# Minibinder design against a DUF4145 domain-containing protein

The target is a DUF4145 domain-containing protein from Gammaproteobacteria.

Target sequence: MRPKDLILSNYNNMVNIFHQESDRGAAVLAGSYVENLLGSYLIYCMKDKSVEEKVFSSNGPLSTFSQRIDIAQAFGYIDKKSAKRLDLIRKIRNHFAHHPFDASFDDSPVKDWASNLSSLLDWKDEHKIISDAMTPRISYLVNCGYFCAITHVKMAGVDL

Starting binder: EVEKVIKFIQENEKKGPEKLIPKLIQFIYKQIRESKENPDEVLDYLAKIIKAIKNPKLKKVLLDIAQGFVIYLLDEEYADKLEELVNS

Predicted starting complex, target first:
Amino acid sequence: MRPKDLILSNYNNMVNIFHQESDRGAAVLAGSYVENLLGSYLIYCMKDKSVEEKVFSSNGPLSTFSQRIDIAQAFGYIDKKSAKRLDLIRKIRNHFAHHPFDASFDDSPVKDWASNLSSLLDWKDEHKIISDAMTPRISYLVNCGYFCAITHVKMAGVDL
Amino acid sequence: EVEKVIKFIQENEKKGPEKLIPKLIQFIYKQIRESKENPDEVLDYLAKIIKAIKNPKLKKVLLDIAQGFVIYLLDEEYADKLEELVNS
């Protein structure tokens, strides 16, 4: 599946789903979309794409979200701040996946991880007041969107 | 406010998405939070910013991103209106 075609169609569909979902639904769907998009970005960055199936297969070095984050950071495809953002997204997604009946954005540890995501926006002055006032759910989804937006522009091959 | 964002985009359009996207997201979120009872005003501001983008590939990608945030933070019908305003 080509990154350009996937991003345009699936991004809009994903956003509609997030708007209408429960906390668990939004967390898992948005987090999984980010994991898949990071995978697509790594494919975009690969010099030898013939190994794609091997490295993303079960037990391959890019099979998990955590592996994708670590490799992307190690090779400089994402910076340290982006890696920290993605790791917090991964933790929140995994927490909801492992606690299907009792996880909530308003409870620790999710609330604390979402607060860290708000801090990573690093908005100043009046915008910091706005980011500090975000609900934990909004903070998570804005940060997912932040990664998706930057990555979408990079993968579109826009000559800036 | 709108003019400041337009100037920022025009000055930084060639420096990459890491400079542009944070400012656009800040603006989108702020405008929606401040004017959510006036969605047409939010759309007018976003359309002005997107129309100021000179690179047509970047303009299209940023329109798609803005539409996503508009769907999420307002409603699906306003995403179609935004596209109409940008293409008018």

All structures and binding effects described here are computed, not measured.

## 1. Positions 29, 64 and 68

Changing the binder's Y to I at position 29, D to G at 64 and G to Q at 68 is predicted to destabilize the complex greatly. In the working design, Y29 on helix 2 lies against the target's largely nonpolar W123, I130, M134, I138 and V142. On helix 4, D64 meets target L8, and G68 skims N12 and V15. The mutant cannot be placed reliably, so its contacts are unknown.

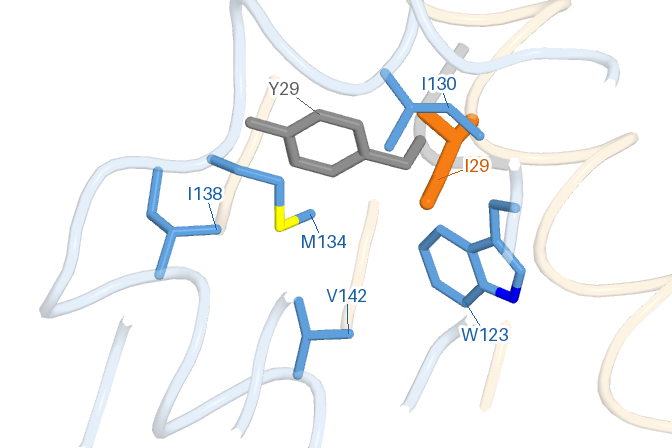
Y to I at position 29 near target W123, I130 and I138, with the old side chain gray, the new one orange and target residues blue. Throughout, dashed lines are the polar contacts of just the one model drawn; a bond that most other predictions lack is treated as absent in the text.

## 2. Position 18

E to R at position 18 yields a looser predicted binder. E18, on helix 2, forms a salt bridge with target K154, whereas arginine only brushes L160. The binder's K14, P17 and I21 also lose contacts. Reversing the charge beside a target lysine probably loosens this end of the interface.

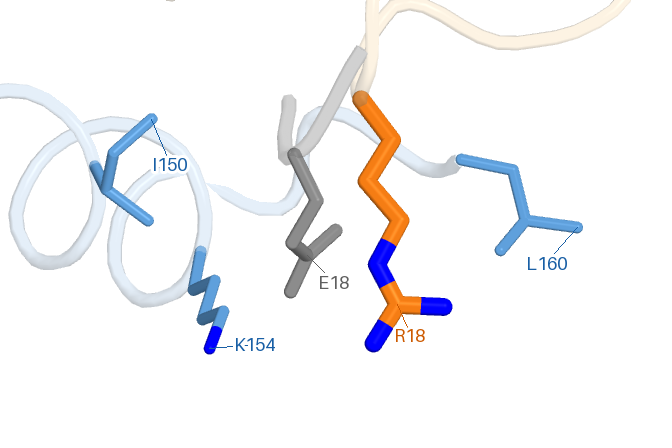
E to R at position 18, with target I150, K154 and L160.

## 3. Positions 29, 55 and 62

Y to I at position 29, N to V at 55 and L to H at 62 make for a much worse binder in the model. Isoleucine removes the ring at 29, and valine cannot reproduce the side-chain chemistry of loop residue N55, which hydrogen-bonds to the backbone of target D159. L62 has no consistent target contact. With no trustworthy pose, the cause stays open.

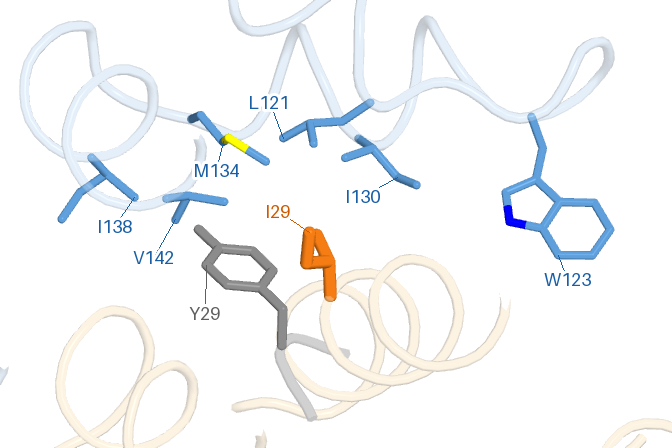
Y to I at position 29, with target W123, M134 and V142.

## 4. Positions 57 and 74

K to R at position 57 with L to F at 74 is expected to destabilize the complex. Both sit on helix 4, where K57 rests against target V158 and L74 makes no lasting target contact. The mutant's placement is uncertain, and contacts do not explain the loss.

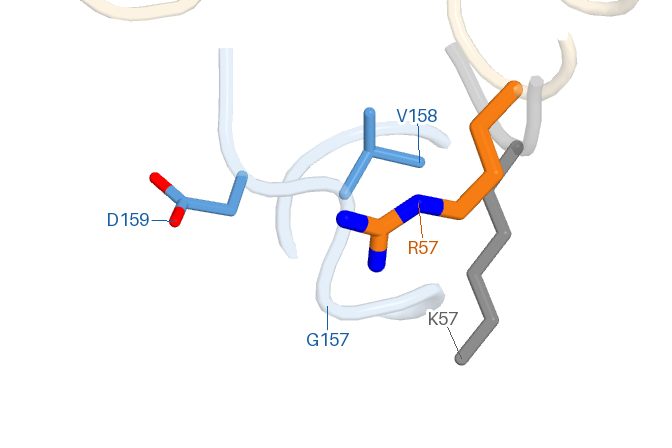
K to R at position 57, with target G157, V158 and D159.

## 5. Positions 29 and 64

Y to K at position 29 with D to L at 64 yields a far looser predicted binder. Leucine might seem suited to target L8, but lysine brings a charge to the nonpolar patch that holds Y29. That mismatch is a plausible cause, though the edits are not separated and no dependable pose emerges.

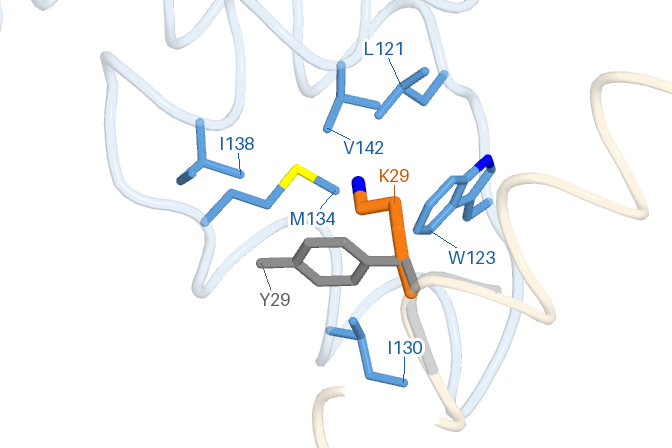
Y to K at position 29, overlaid on the earlier design's pose, with target W123, I130 and I138.

## 6. Positions 17 and 71

P to Y at position 17 and I to S at 71 make for a worse binder by prediction. Tyrosine keeps proline's contact with target V153 but trades K154 for V158 and L160. Serine replaces isoleucine's contacts with target V15 and N16 with hydrogen bonds to N16 and, through the backbone, H19. These gains apparently fail to offset the losses, which include the salt bridge from binder E18 to K154.

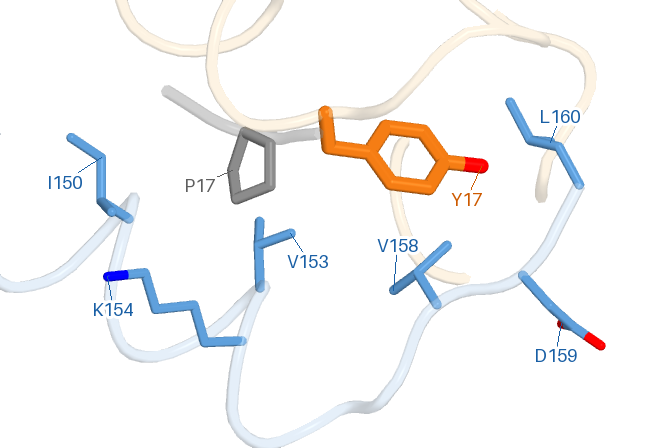
P to Y at position 17, with target V153, K154, V158 and L160.

## 7. Positions 17 and 29

P to D at position 17 with Y to Q at 29 strongly destabilizes the modelled complex. P17 lies against target V153 and K154, and Y29 covers the W123 patch. Both replacements are more polar and may suit these surfaces poorly, but the mutant has no reliable pose to check.

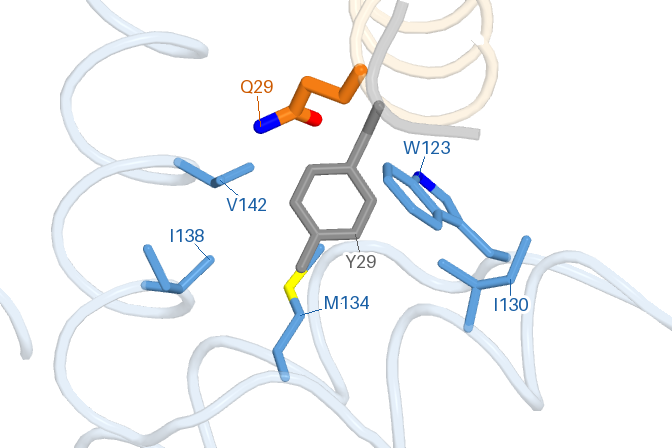
Y to Q at position 29, overlaid on the earlier design's pose, with target W123, M134 and I138.

## 8. Positions 21 and 29

I to Y at position 21 with Y to Q at 29 is computed to yield a much looser binder. I21, on helix 2, nestles against target A149, I150 and V153. The pair adds bulk there and removes the aromatic ring at 29, leaving the binder's position on the target unresolved.

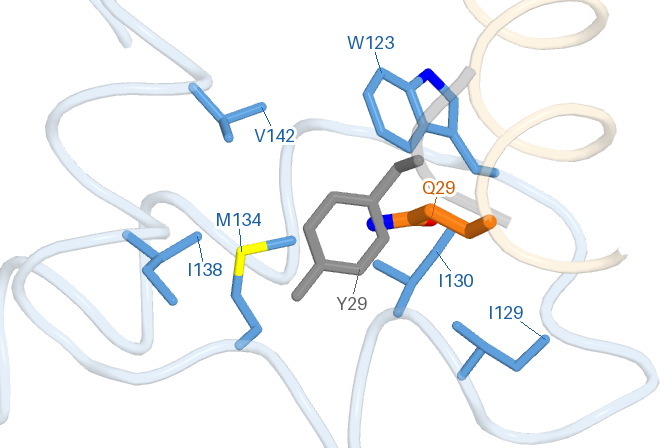
Y to Q at position 29, with target W123, I130 and V142.

## 9. Position 25

I to D at position 25 makes for a worse predicted binder. I25 sits on helix 2 against target Y146. The mutant cannot be located with confidence, but burying a carboxylate against an aromatic ring would likely cost more than burying isoleucine.

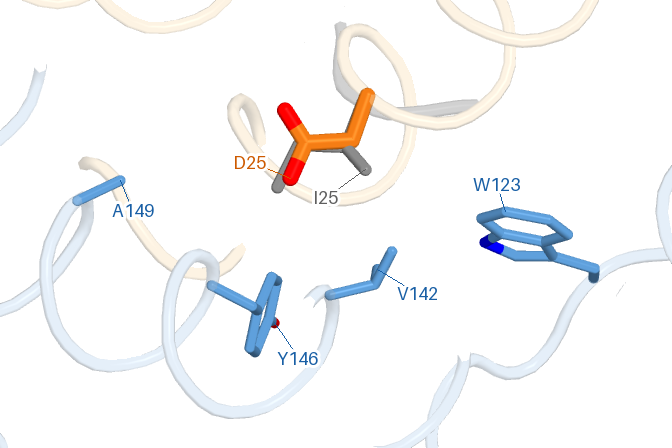
I to D at position 25, with target W123, V142, Y146 and A149.

## 10. Positions 17, 25 and 30

P to D at position 17, I to D at 25 and K to Q at 30 are predicted to destabilize the complex severely. Besides adding acids to helix 2, they remove the charge that pairs binder K30 with target E126. The pose is again uncertain. The loss exceeds that of D25 alone, suggesting that at least one other edit adds harm.

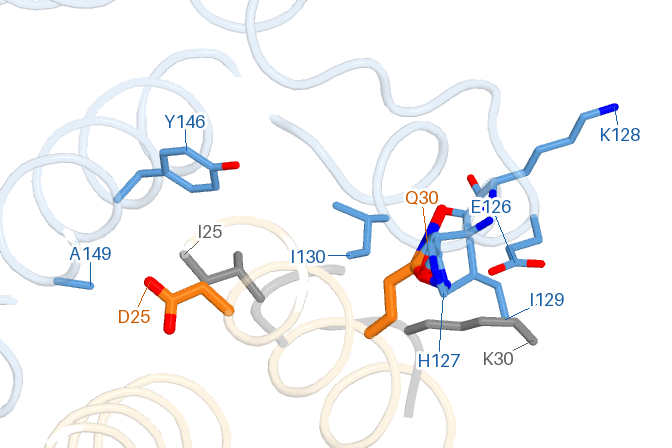
K to Q at position 30 and I to D at 25, with target E126, H127, I130 and Y146.

## 11. Position 21

I to Y at position 21, applied alone, yields a looser modelled binder. Tyrosine keeps target I150 and V153 but loses A149, while binder K14, Q26 and Y29 each give up contact. The ring seems to fit less well than compact isoleucine. Mutant 8 fares worse still, which implicates its Y to Q edit at 29.

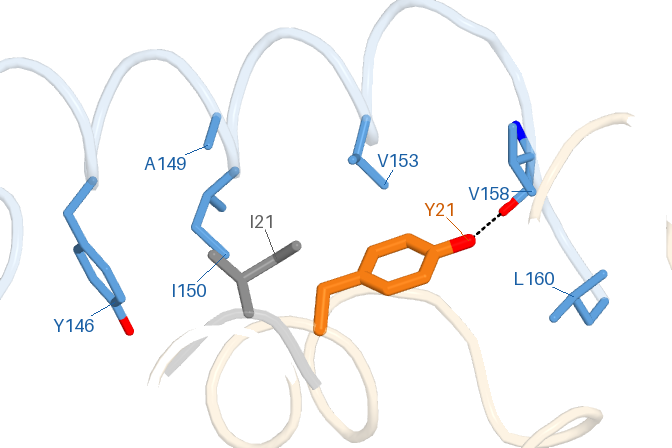
I to Y at position 21, with target A149, I150 and V153.

## 12. Positions 1 and 18

E to D at position 1 and E to K at 18 make for a worse binder in the calculation. D1 escapes the glutamate's like-charge approach to target E126. However, K18 meets target L160 instead of pairing with K154, and binder K30 loses its bridge to E126. Together with mutant 2, this suggests that a positive charge is unsuitable at 18.

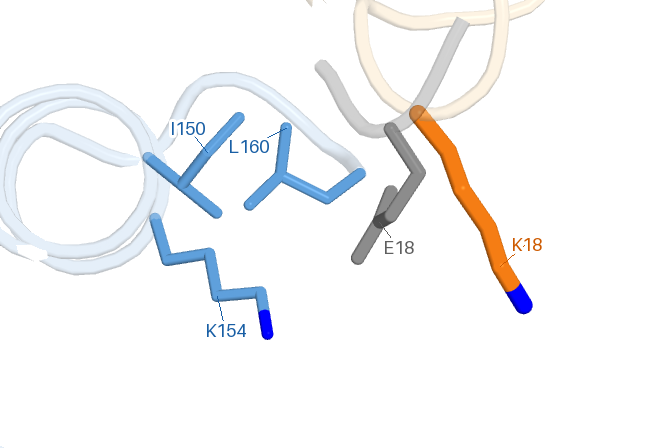
E to K at position 18, with target I150, K154 and L160.

## 13. Position 72

Y to E at position 72 is predicted to stabilize the complex. Y72, on helix 4, lies against target V15, I138 and L141. Glutamate retains I138, hydrogen-bonds to H19 and forms a salt bridge with R137. The binder shifts, bringing its I25 against target W123 and drawing Y29 away from I130 and I138. The new polar pairings probably outweigh the lost ring. This mutant becomes the working design.

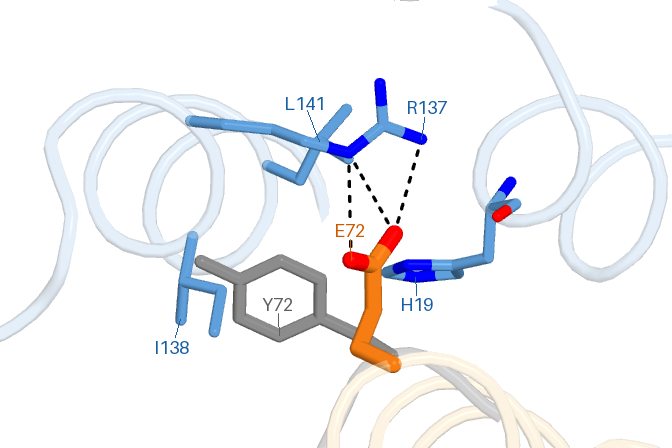
Y to E at position 72, with the old binder overlaid on the new pose, beside target H19, R137, I138 and L141.

## 14. Positions 29, 33 and 60

Y to F at position 29, R to A at 33 and K to E at 60 yield a much tighter predicted binder. Y29 now reaches only target W123 and M134, while phenylalanine adds I130, A133 and I138. Alanine at 33 gives up a salt bridge to target D132 and merely grazes I129, I130 and A133. On helix 4, E60 meets target Y11 where lysine met N12.

Dropping the hydroxyl and shrinking its neighbour may let the ring settle into the nonpolar patch, although no edit is isolated. All three enter the working design.

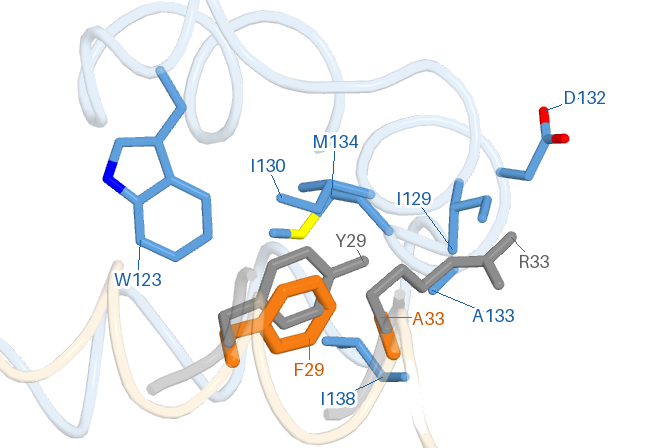
Y to F at position 29 and R to A at 33, with target W123, I130, D132, A133 and I138.

## 15. Positions 26, 29 and 33

Q to I at position 26, F to Y at 29 and A to L at 33 make for a far worse modelled binder. I26 adds target H127 to glutamine's W123 contact, and L33 presses against I129, I130 and A133. Yet Y29 loses target A133 and I138, and binder I21 slips off V153. The restored hydroxyl or the bulkier neighbours may unseat helix 2.

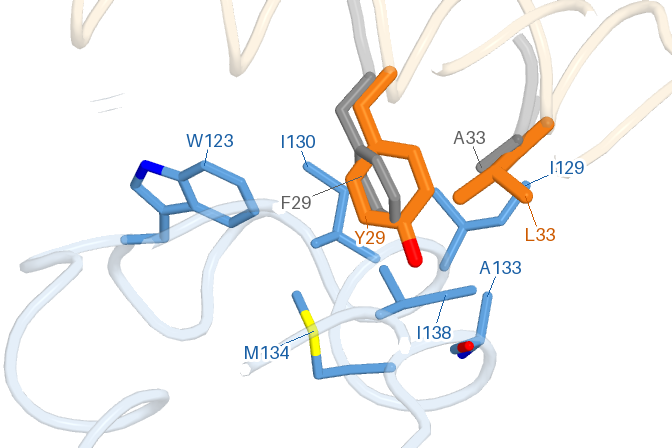
F to Y at position 29 and A to L at 33, with target I129, I130, A133 and I138.

## 16. Positions 21 and 55

I to M at position 21 with N to D at 55 is expected to destabilize the complex. Methionine keeps target V153 but loses A149 and I150. N55 now rests on target V158 and L160, whereas aspartate only skims D159 and L160. Binder E18 also loses its salt bridge. Isoleucine's branched shape again appears the better fit, though D55 may share the blame.

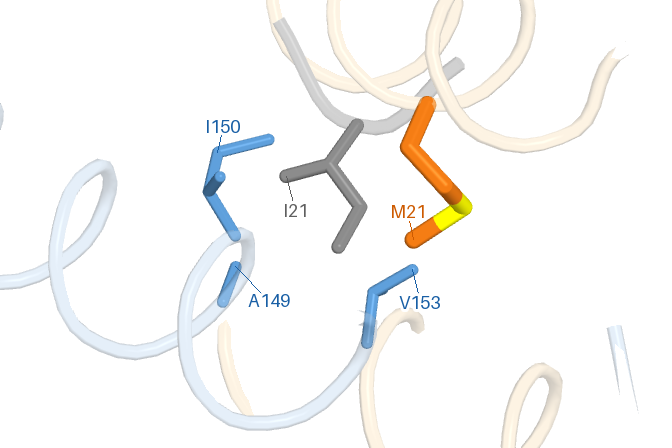
I to M at position 21, with target A149, I150 and V153.

## 17. Positions 29, 55 and 58

F to W at position 29, N to A at 55 and L to Q at 58 yield a looser predicted binder. Tryptophan preserves phenylalanine's contacts and adds a hydrogen bond to the target's I130 backbone. A55 loses target V158 and scarcely reaches L160, while Q58 brings a polar group against V153, which leucine only brushed. The cost may lie at 55 or 58, so tryptophan is not ruled out.

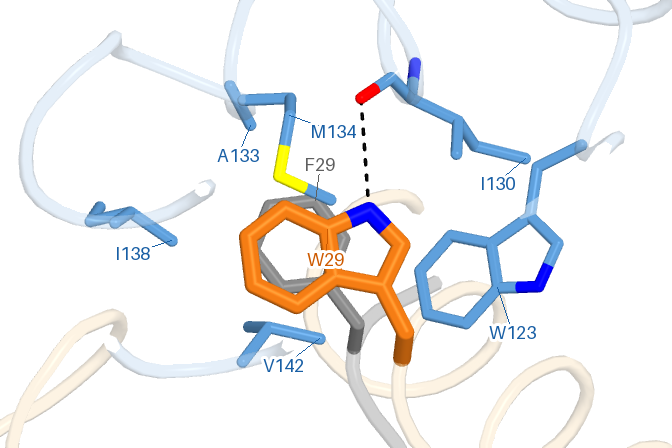
F to W at position 29, with target W123, I130, M134 and I138.

## 18. Positions 26 and 67

Q to K at position 26 and Q to R at 67 make for a better predicted binder. K26 keeps glutamine's contact with target W123 and adds salt bridges to D125 and E126. On helix 4, R67 hydrogen-bonds to target N16, which glutamine simply touched. Binder F29 also gains target V142. Charge matching at the acidic loop is a plausible benefit, though either edit could contribute. Both are kept.

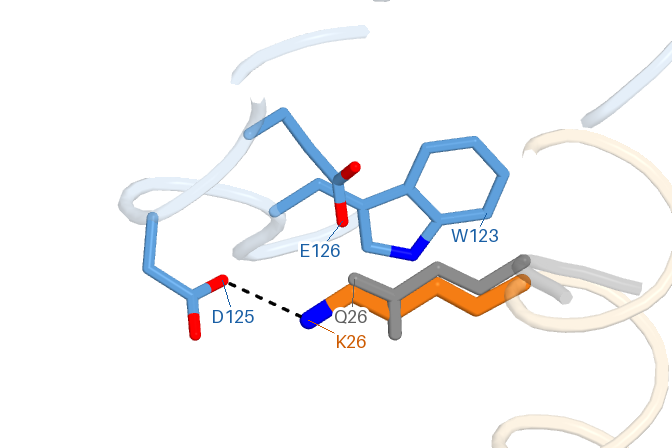
Q to K at position 26, with target W123, D125 and E126.

## What the predictions favor

Mutant 18 is the best design overall, with a confidently modelled interface and much stronger predicted binding than the start. It carries K26, F29, A33, E60, R67 and E72.

Final binder: EVEKVIKFIQENEKKGPEKLIPKLIKFIFKQIAESKENPDEVLDYLAKIIKAIKNPKLKEVLLDIARGFVIELLDEEYADKLEELVNS

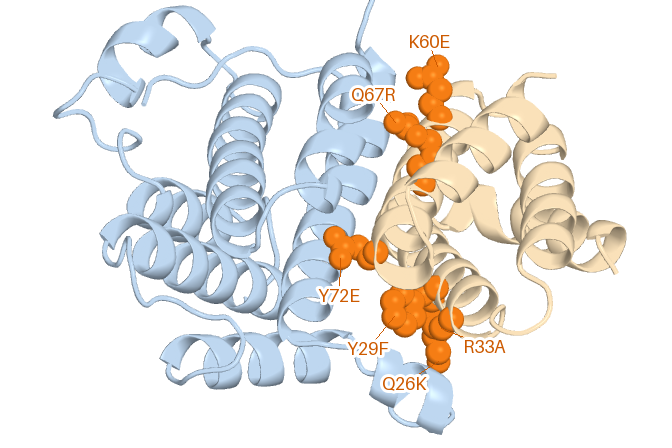
The final complex, with the target pale blue, the binder pale orange and side chains that differ from the start as orange spheres.

The predictions favor a nonpolar core on binder helix 2. That means isoleucine at 21 against target A149, I150 and V153, a hydrophobic residue at 25 against W123 and Y146, and an aromatic ring at 29 in the patch running from W123 to V142. Phenylalanine paired with a small residue at 33 fares best. On helix 4, binder V61, I65 and F69 extend this surface, though none is tested by an edit.

Around that core, the models favor complementary polar groups: acids at binder positions 18 and 72 for target K154 and R137, lysine at 26 for D125 and E126, and a hydrogen-bond donor at 67 for N16. Support for the last two comes only from their joint edit. The predictions argue against a positive charge at 18, an acid at 25, tyrosine at 21 and nonaromatic residues at 29.